# Shaping a nanobody against a bacterial protein-tyrosine-phosphatase

The starting design was a 126-residue nanobody directed at a bacterial protein-tyrosine-phosphatase. All structures and binding effects described here were computed, and none was measured.

Target sequence: MIKVLFICHGNICRSTMAEYVMKHLVKQSGIESDFFIDSAGTSNEEHGNPVHRGTQKKLRKEGIPCGNHRARKMCREEYAAFDYIICMERYNIQNIMRIIGNDPEHKVQRLLDYTNRPRDIADPWYTGNFDETFDDVMEGCQAFLSYLMEHLQ

Starting nanobody: QVQLVESGGGLVQAGGSLRLSCAASGRLILIKTVGWFRQAPGKEREIVGAINWIDNTTYYADSVRGRVTISRDYAQNTVYLQMNSLKPEDTAVYYCAAGRKDLEVMRSNIDAVQYWGQGTQVTVSS

Predicted starting complex, target first:
């Protein structure tokens, strides 16, 4: 079983979008049982809040089911619980390092680092552009899933 | 590891249509590309078309372009090859194929195929 944790700042926009996009991709591929997929934030600012309405709306428009995830901050113990800790932007990585202290198993990466155009994913909470964020998240999730399928043991 | 089972072959008149099915089972995490190949008597096995299992992009060989469509049933992990306007030269054994490599590799290199179905005969009468 491959265990994936998606990370953004608040855990309501980007990381939840990635969680549900990735869940959809693995379900469509018939490999859902090979994965455990969750998301968390680097802060408690949105603790207990549902997925942002903009993310919910975008996922519905794309025909992707959105579950009942509630925002939470990642805790240190989760480093051992997941195989991949996938951030939306470099600032997320900096903040995760404060939580976990060190990344000796090299679990932490940006989602778009798996593409041939590594970059940050803009926060639609500030940009208002959930379409652009979705396109980036889908590109990253497809590349990440392709990478995971190539690197099986 | 991965099993591919074709069905839907048979005898059809020229100009007719036929839908082939390929049910995939087993460790589907081992496949990124699923495709259809065919082999006419005395000829080499050739690609008909393929689909990327992650993003659903498709490829169709020039000899069948515009006459075939690949689609999927996600609940059944099944790939369909819908063939229309069939010609006698479409007569062949049709094979479902799958592999770990991307679609672009499979379309150009039959050795990228890791899993083959048993094949199903399609015969187009004039």

Residues are numbered sequentially along each chain, without an antibody numbering scheme.

The nanobody sat against two helical stretches of the target, around S29 and S146, and the residues beside them. In CDR1, L28 rested on target G30, I29 lay against a largely hydrophobic patch, and K32 reached target E150. In CDR2, W53 met target S29 while I54 lay along the other helix. Framework residues R72 and Y74 contacted target Q28, and CDR3 placed D102 near target E150.

Each variant was compared with the parent sequence, meaning the best design up to that point. Mutations always refer to the nanobody.

## CDR1 and CDR2 across the two helices

The first variant, I54F, replaced an isoleucine nestled against target Q142, L145, S146 and M149. Predicted affinity decreased sharply, and the nanobody could not be placed reliably. The rigid ring was probably too bulky for this spot.

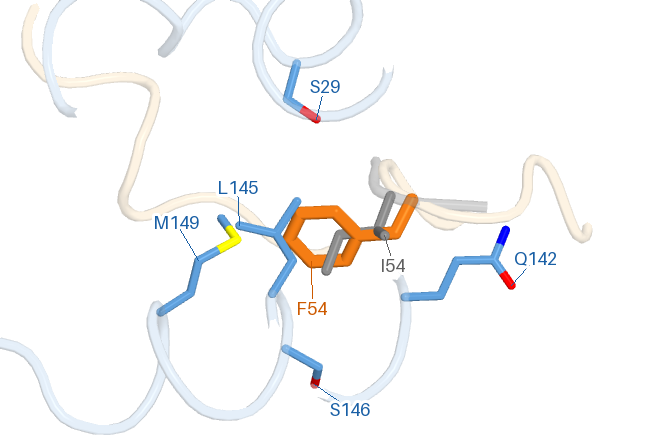
I54F overlaid on the parent pose near target Q142, L145, S146 and M149, with the old side chain gray, the new one orange and target residues blue. These views use one predicted model apiece and draw its polar contacts as dashes; the text goes by what most predictions agree on, which may be fewer bonds.

L30S shortened a CDR1 leucine that only grazed target L152. The modelled interaction got weaker. Serine brushed target Q153 instead, and such marginal contacts did little to explain the loss.

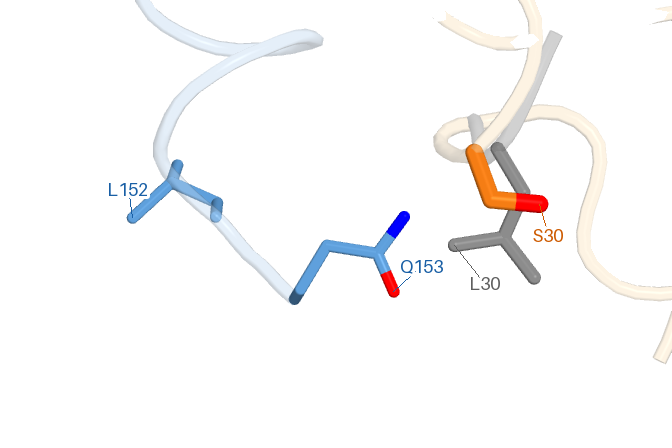
L30S beside target L152 and Q153.

W53T removed a tryptophan that lay against target S29 and hydrogen-bonded to its backbone. This was predicted to be helpful, and the variant became the parent sequence. Threonine only skimmed target S29 and M149, but other nanobody residues gained contacts: K32 and R100 hydrogen-bonded to the backbones of target S146 and L152, respectively, and K101 formed a salt bridge with target E150. Losing the large ring may have let the loops settle better.

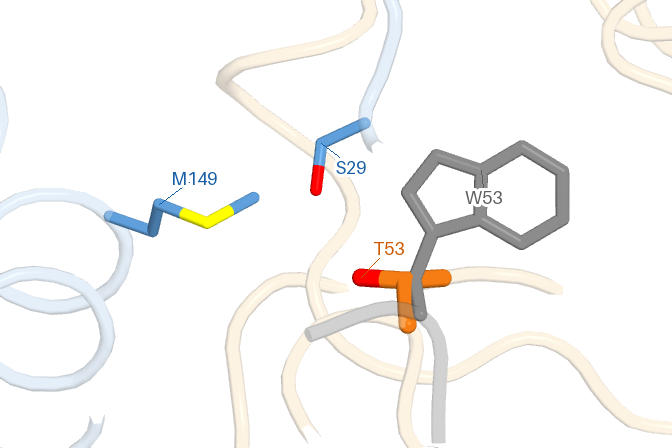
W53T with target S29 and M149.

L28F enlarged a CDR1 leucine that now lightly touched target S29, G30, I31 and M149. It was expected to reduce affinity greatly. No dependable binding pose emerged, suggesting little room for a ring against this target loop.

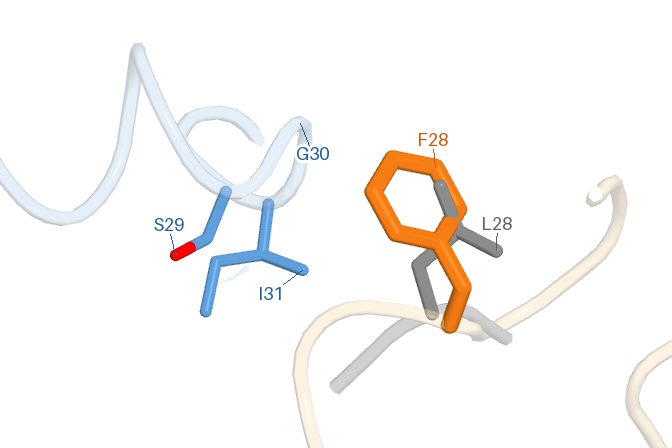
L28F superimposed on the parent pose, with target S29, G30 and I31.

## The CDR3 edge and the neighbouring loops

D102Q neutralized an aspartate close to the likewise negative target E150. Predicted affinity decreased. Glutamine made faint contact with target S146 and E150, and the salt bridge from nanobody K101 to E150 disappeared. That loss may have outweighed any relief from repulsion.

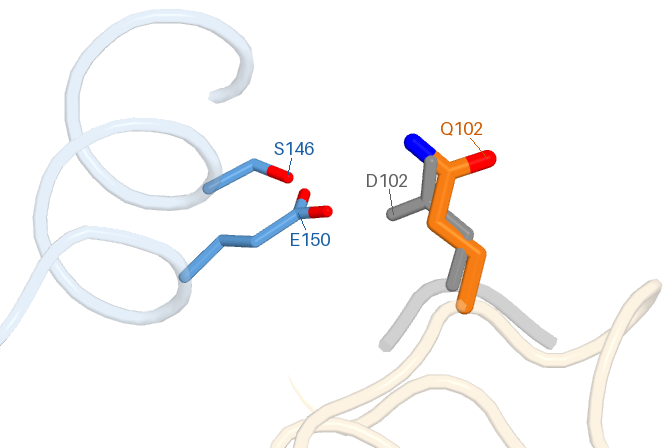
D102Q near target S146 and E150.

L30Y put an aromatic ring in place of a CDR1 leucine that had no consistent target contact in this parent. The mutation was predicted to be very harmful, leaving the pose uncertain. With serine also disfavored, leucine may have been supporting the loop's shape, though the contacts could not show this.

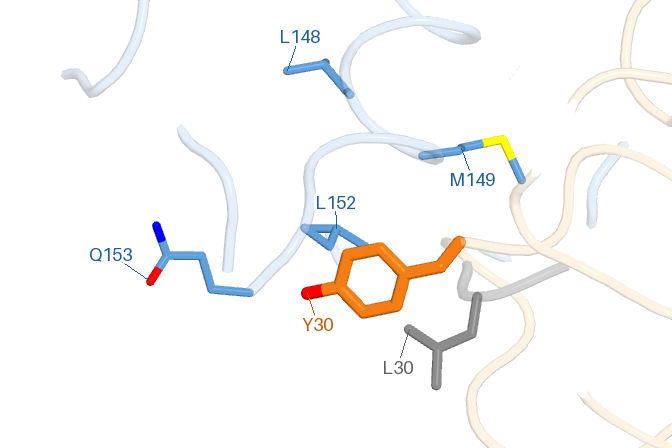
L30Y laid onto the parent pose beside target L148, M149, L152 and Q153.

T53Y exchanged the CDR2 threonine that skimmed target S29 and M149 for tyrosine. The modelled interaction weakened. Tyrosine just reached target S29, and nanobody R100 lost its hydrogen bond to the target L152 backbone. Like tryptophan, this ring may have hindered seating elsewhere.

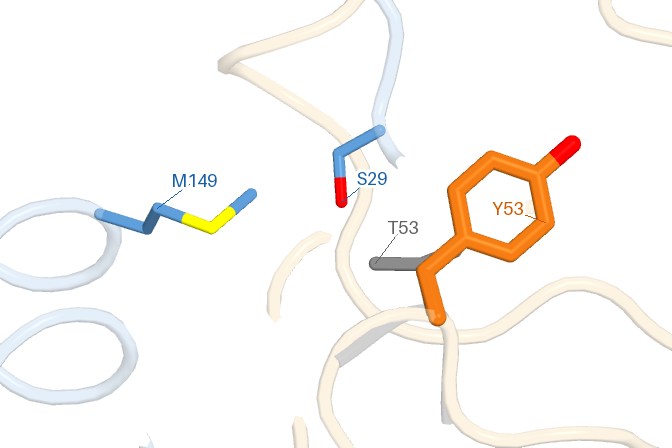
T53Y alongside target S29 and M149.

## The hydrophobic surfaces around target F35 and L145

I29Y altered the CDR1 isoleucine resting against target I31, D34, F35 and L152. Predicted affinity fell steeply, and no trustworthy pose was found. A patch suited to a compact aliphatic group probably could not accommodate tyrosine's ring and hydroxyl.

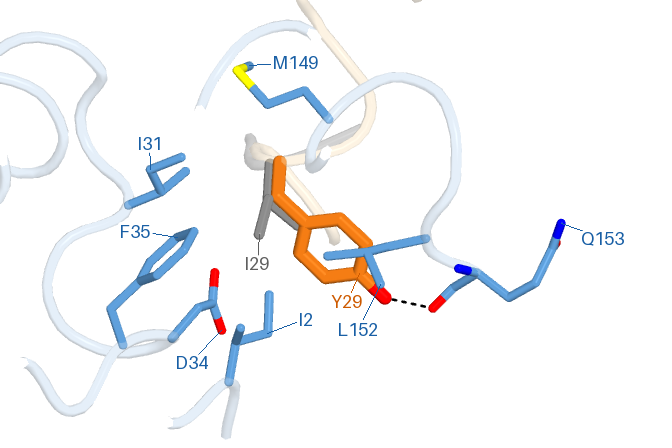
I29Y among target I31, D34, F35 and L152.

I54E introduced a charge where isoleucine covered target Q142, L145, S146 and M149. The modelled interaction became far weaker, with no well-defined placement. Burying a carboxylate against leucine and methionine would be costly. Together with I54F, this suggested that the site needed both modest size and nonpolar character.

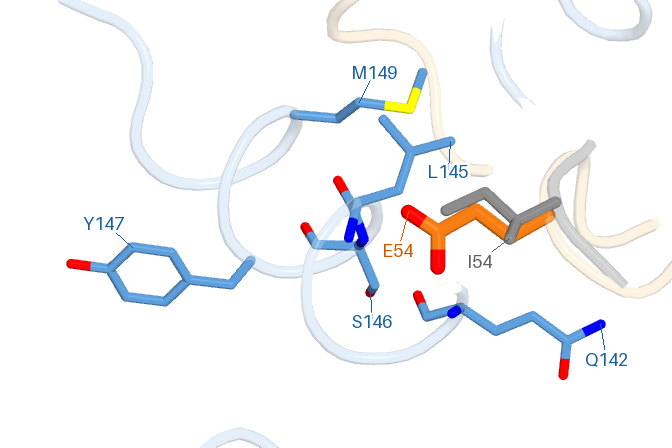
I54E overlaid on the parent pose, with target Q142, L145, S146 and M149.

## Polar contacts at target S29 and S146

T53R gave a long, charged side chain to the position where threonine lightly touched target S29 and M149. It was expected to enhance affinity and was carried forward. Arginine lay against target S29 and hydrogen-bonded to its backbone, while its own backbone also bonded to that serine. Tryptophan had made some of these contacts, so arginine's advantage may have been making them without a bulky ring.

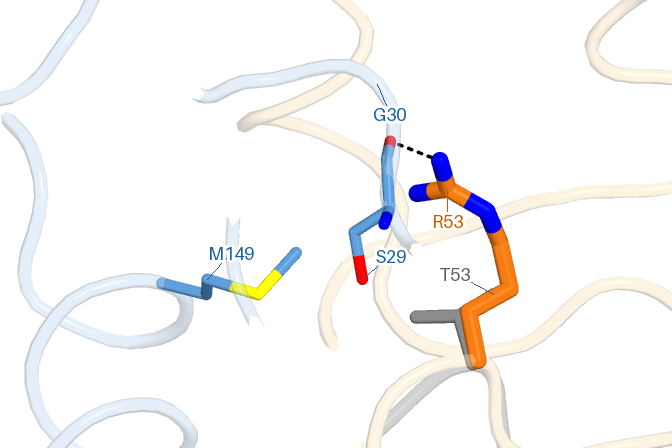
T53R with target S29, G30 and M149.

K32L replaced a CDR1 lysine that pressed against target S146, hydrogen-bonded to its side chain and backbone, and formed a salt bridge with target E150. The modelled interaction got stronger, and the parent sequence now carried R53 and L32.

Leucine settled against target S146 and M149, and nanobody D55 gained contact with target Q142. Besides the lysine's polar bonds, the nanobody lost the K101 salt bridge, the bond from R53's own backbone, and I54's contact with target S146. Nonpolar packing apparently outweighed these losses, perhaps because a lysine pays heavily for shedding water at an interface.

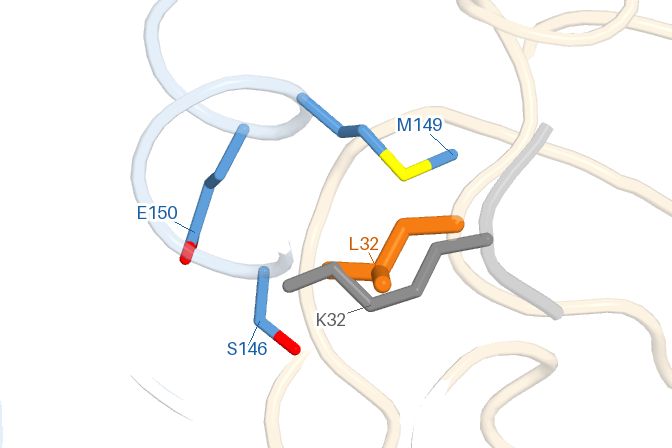
K32L near target S146, M149 and E150.

R53S trimmed the arginine that lay against target S29 and bonded to its backbone. This was predicted to be harmful. Serine only brushed target S29 and M149, and was probably too short to keep the hydrogen bond.

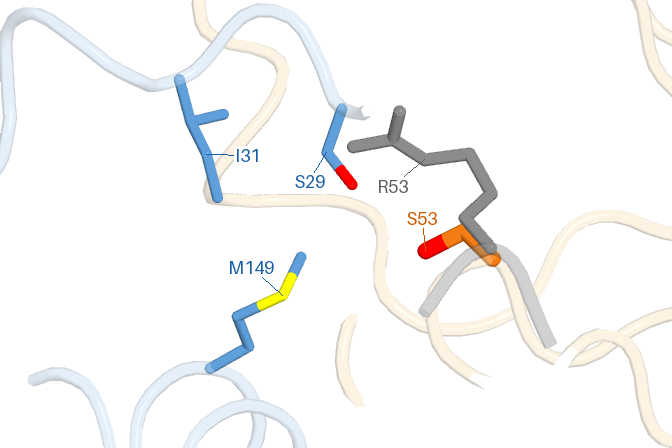
R53S beside target S29, I31 and M149.

R53K kept the positive charge at that same contact with target S29. Predicted affinity decreased. Lysine grazed the serine without hydrogen-bonding, suggesting that arginine's reach and flat guanidinium group mattered more than charge alone.

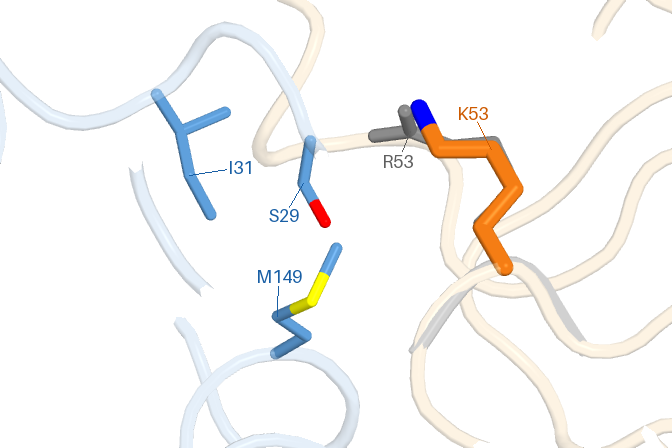
R53K beside target S29, I31 and M149.

## CDR3 around target E150 and L152

D102S removed the negative charge near target E150. It was predicted to be harmless but no help, so the parent stayed. The serine's backbone hydrogen-bonded to target E150. Unlike D102Q, this mutation had no K101 salt bridge to lose, which might explain the difference.

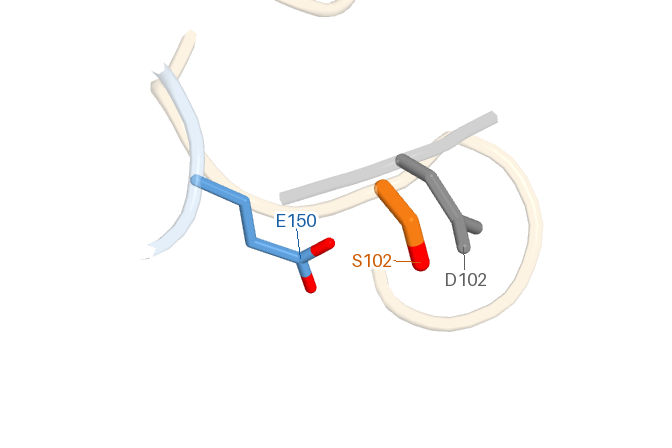
D102S next to target E150.

D102E lengthened the same aspartate, keeping its charge near target E150. The modelled interaction was about as strong as before, and D102 was retained. Glutamate lay against target E150 and bonded to it through its own backbone, while the like charges remained close. Charge at this position appeared to matter little.

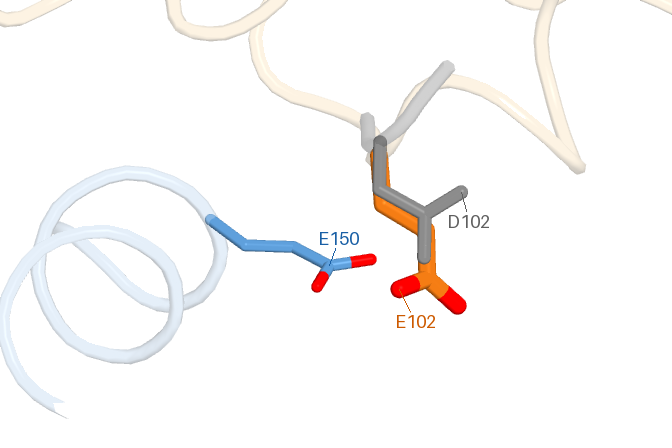
D102E next to target E150.

R100H replaced the arginine that hydrogen-bonded to the target L152 backbone. Predicted affinity was essentially unchanged, and the mutation was not kept. Histidine leaned on target E150 instead, possibly trading one modest contact for another.

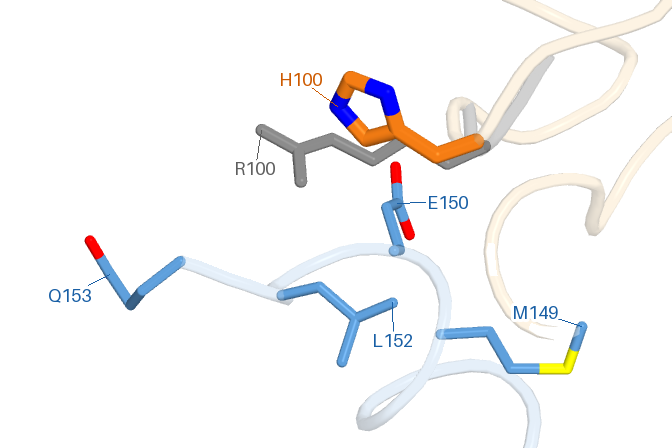
R100H with target M149, E150, L152 and Q153.

## CDR1 at the target F35 patch

I29V took a carbon from the isoleucine lying against target I31, D34, F35 and L152. It was expected to leave affinity about the same, and I29 stayed. Valine kept all those contacts, nanobody R27 gained a salt bridge with target D34, and R53 regained the bond from its own backbone to target S29. The additions brought no clear benefit, but the patch seemed to accept either small branched side chain.

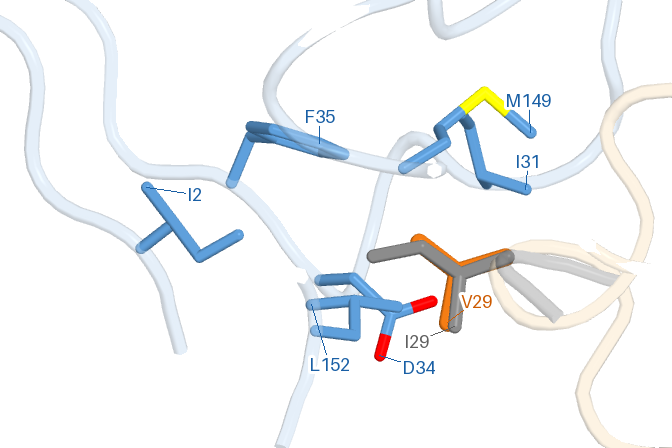
I29V among target I31, D34, F35 and L152.

## What this target wants from a binder

The best design was K32L + W53R relative to the start. Its predicted affinity was much higher, and its interface was modelled with confidence.

Final nanobody: QVQLVESGGGLVQAGGSLRLSCAASGRLILILTVGWFRQAPGKEREIVGAINRIDNTTYYADSVRGRVTISRDYAQNTVYLQMNSLKPEDTAVYYCAAGRKDLEVMRSNIDAVQYWGQGTQVTVSS

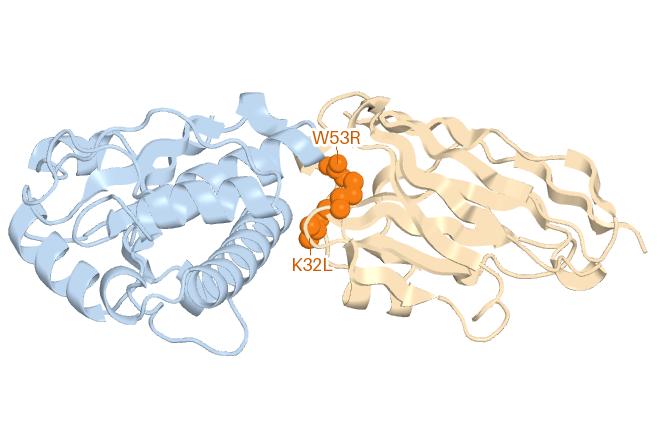
The whole final complex, with the target pale blue, the nanobody pale orange and the side chains that differ from the start as orange spheres.

The predictions favored aliphatic side chains at the heart of the interface: isoleucine or valine at nanobody position 29 against target I31, F35 and L152, isoleucine at 54 against target L145 and M149, and leucine at 32 against target S146 and M149. They also favored keeping leucine at 28 and 30, despite limited contacts. At 53 they preferred arginine, which could hydrogen-bond to the target S29 backbone.

CDR3 positions 100 and 102 were more tolerant, although glutamine at 102 was disfavored in an earlier parent, and removing the like charge near target E150 brought no predicted gain. The main things to avoid, according to the models, were aromatic rings at 28, 29, 30, 53 and 54, and a negative charge at 54.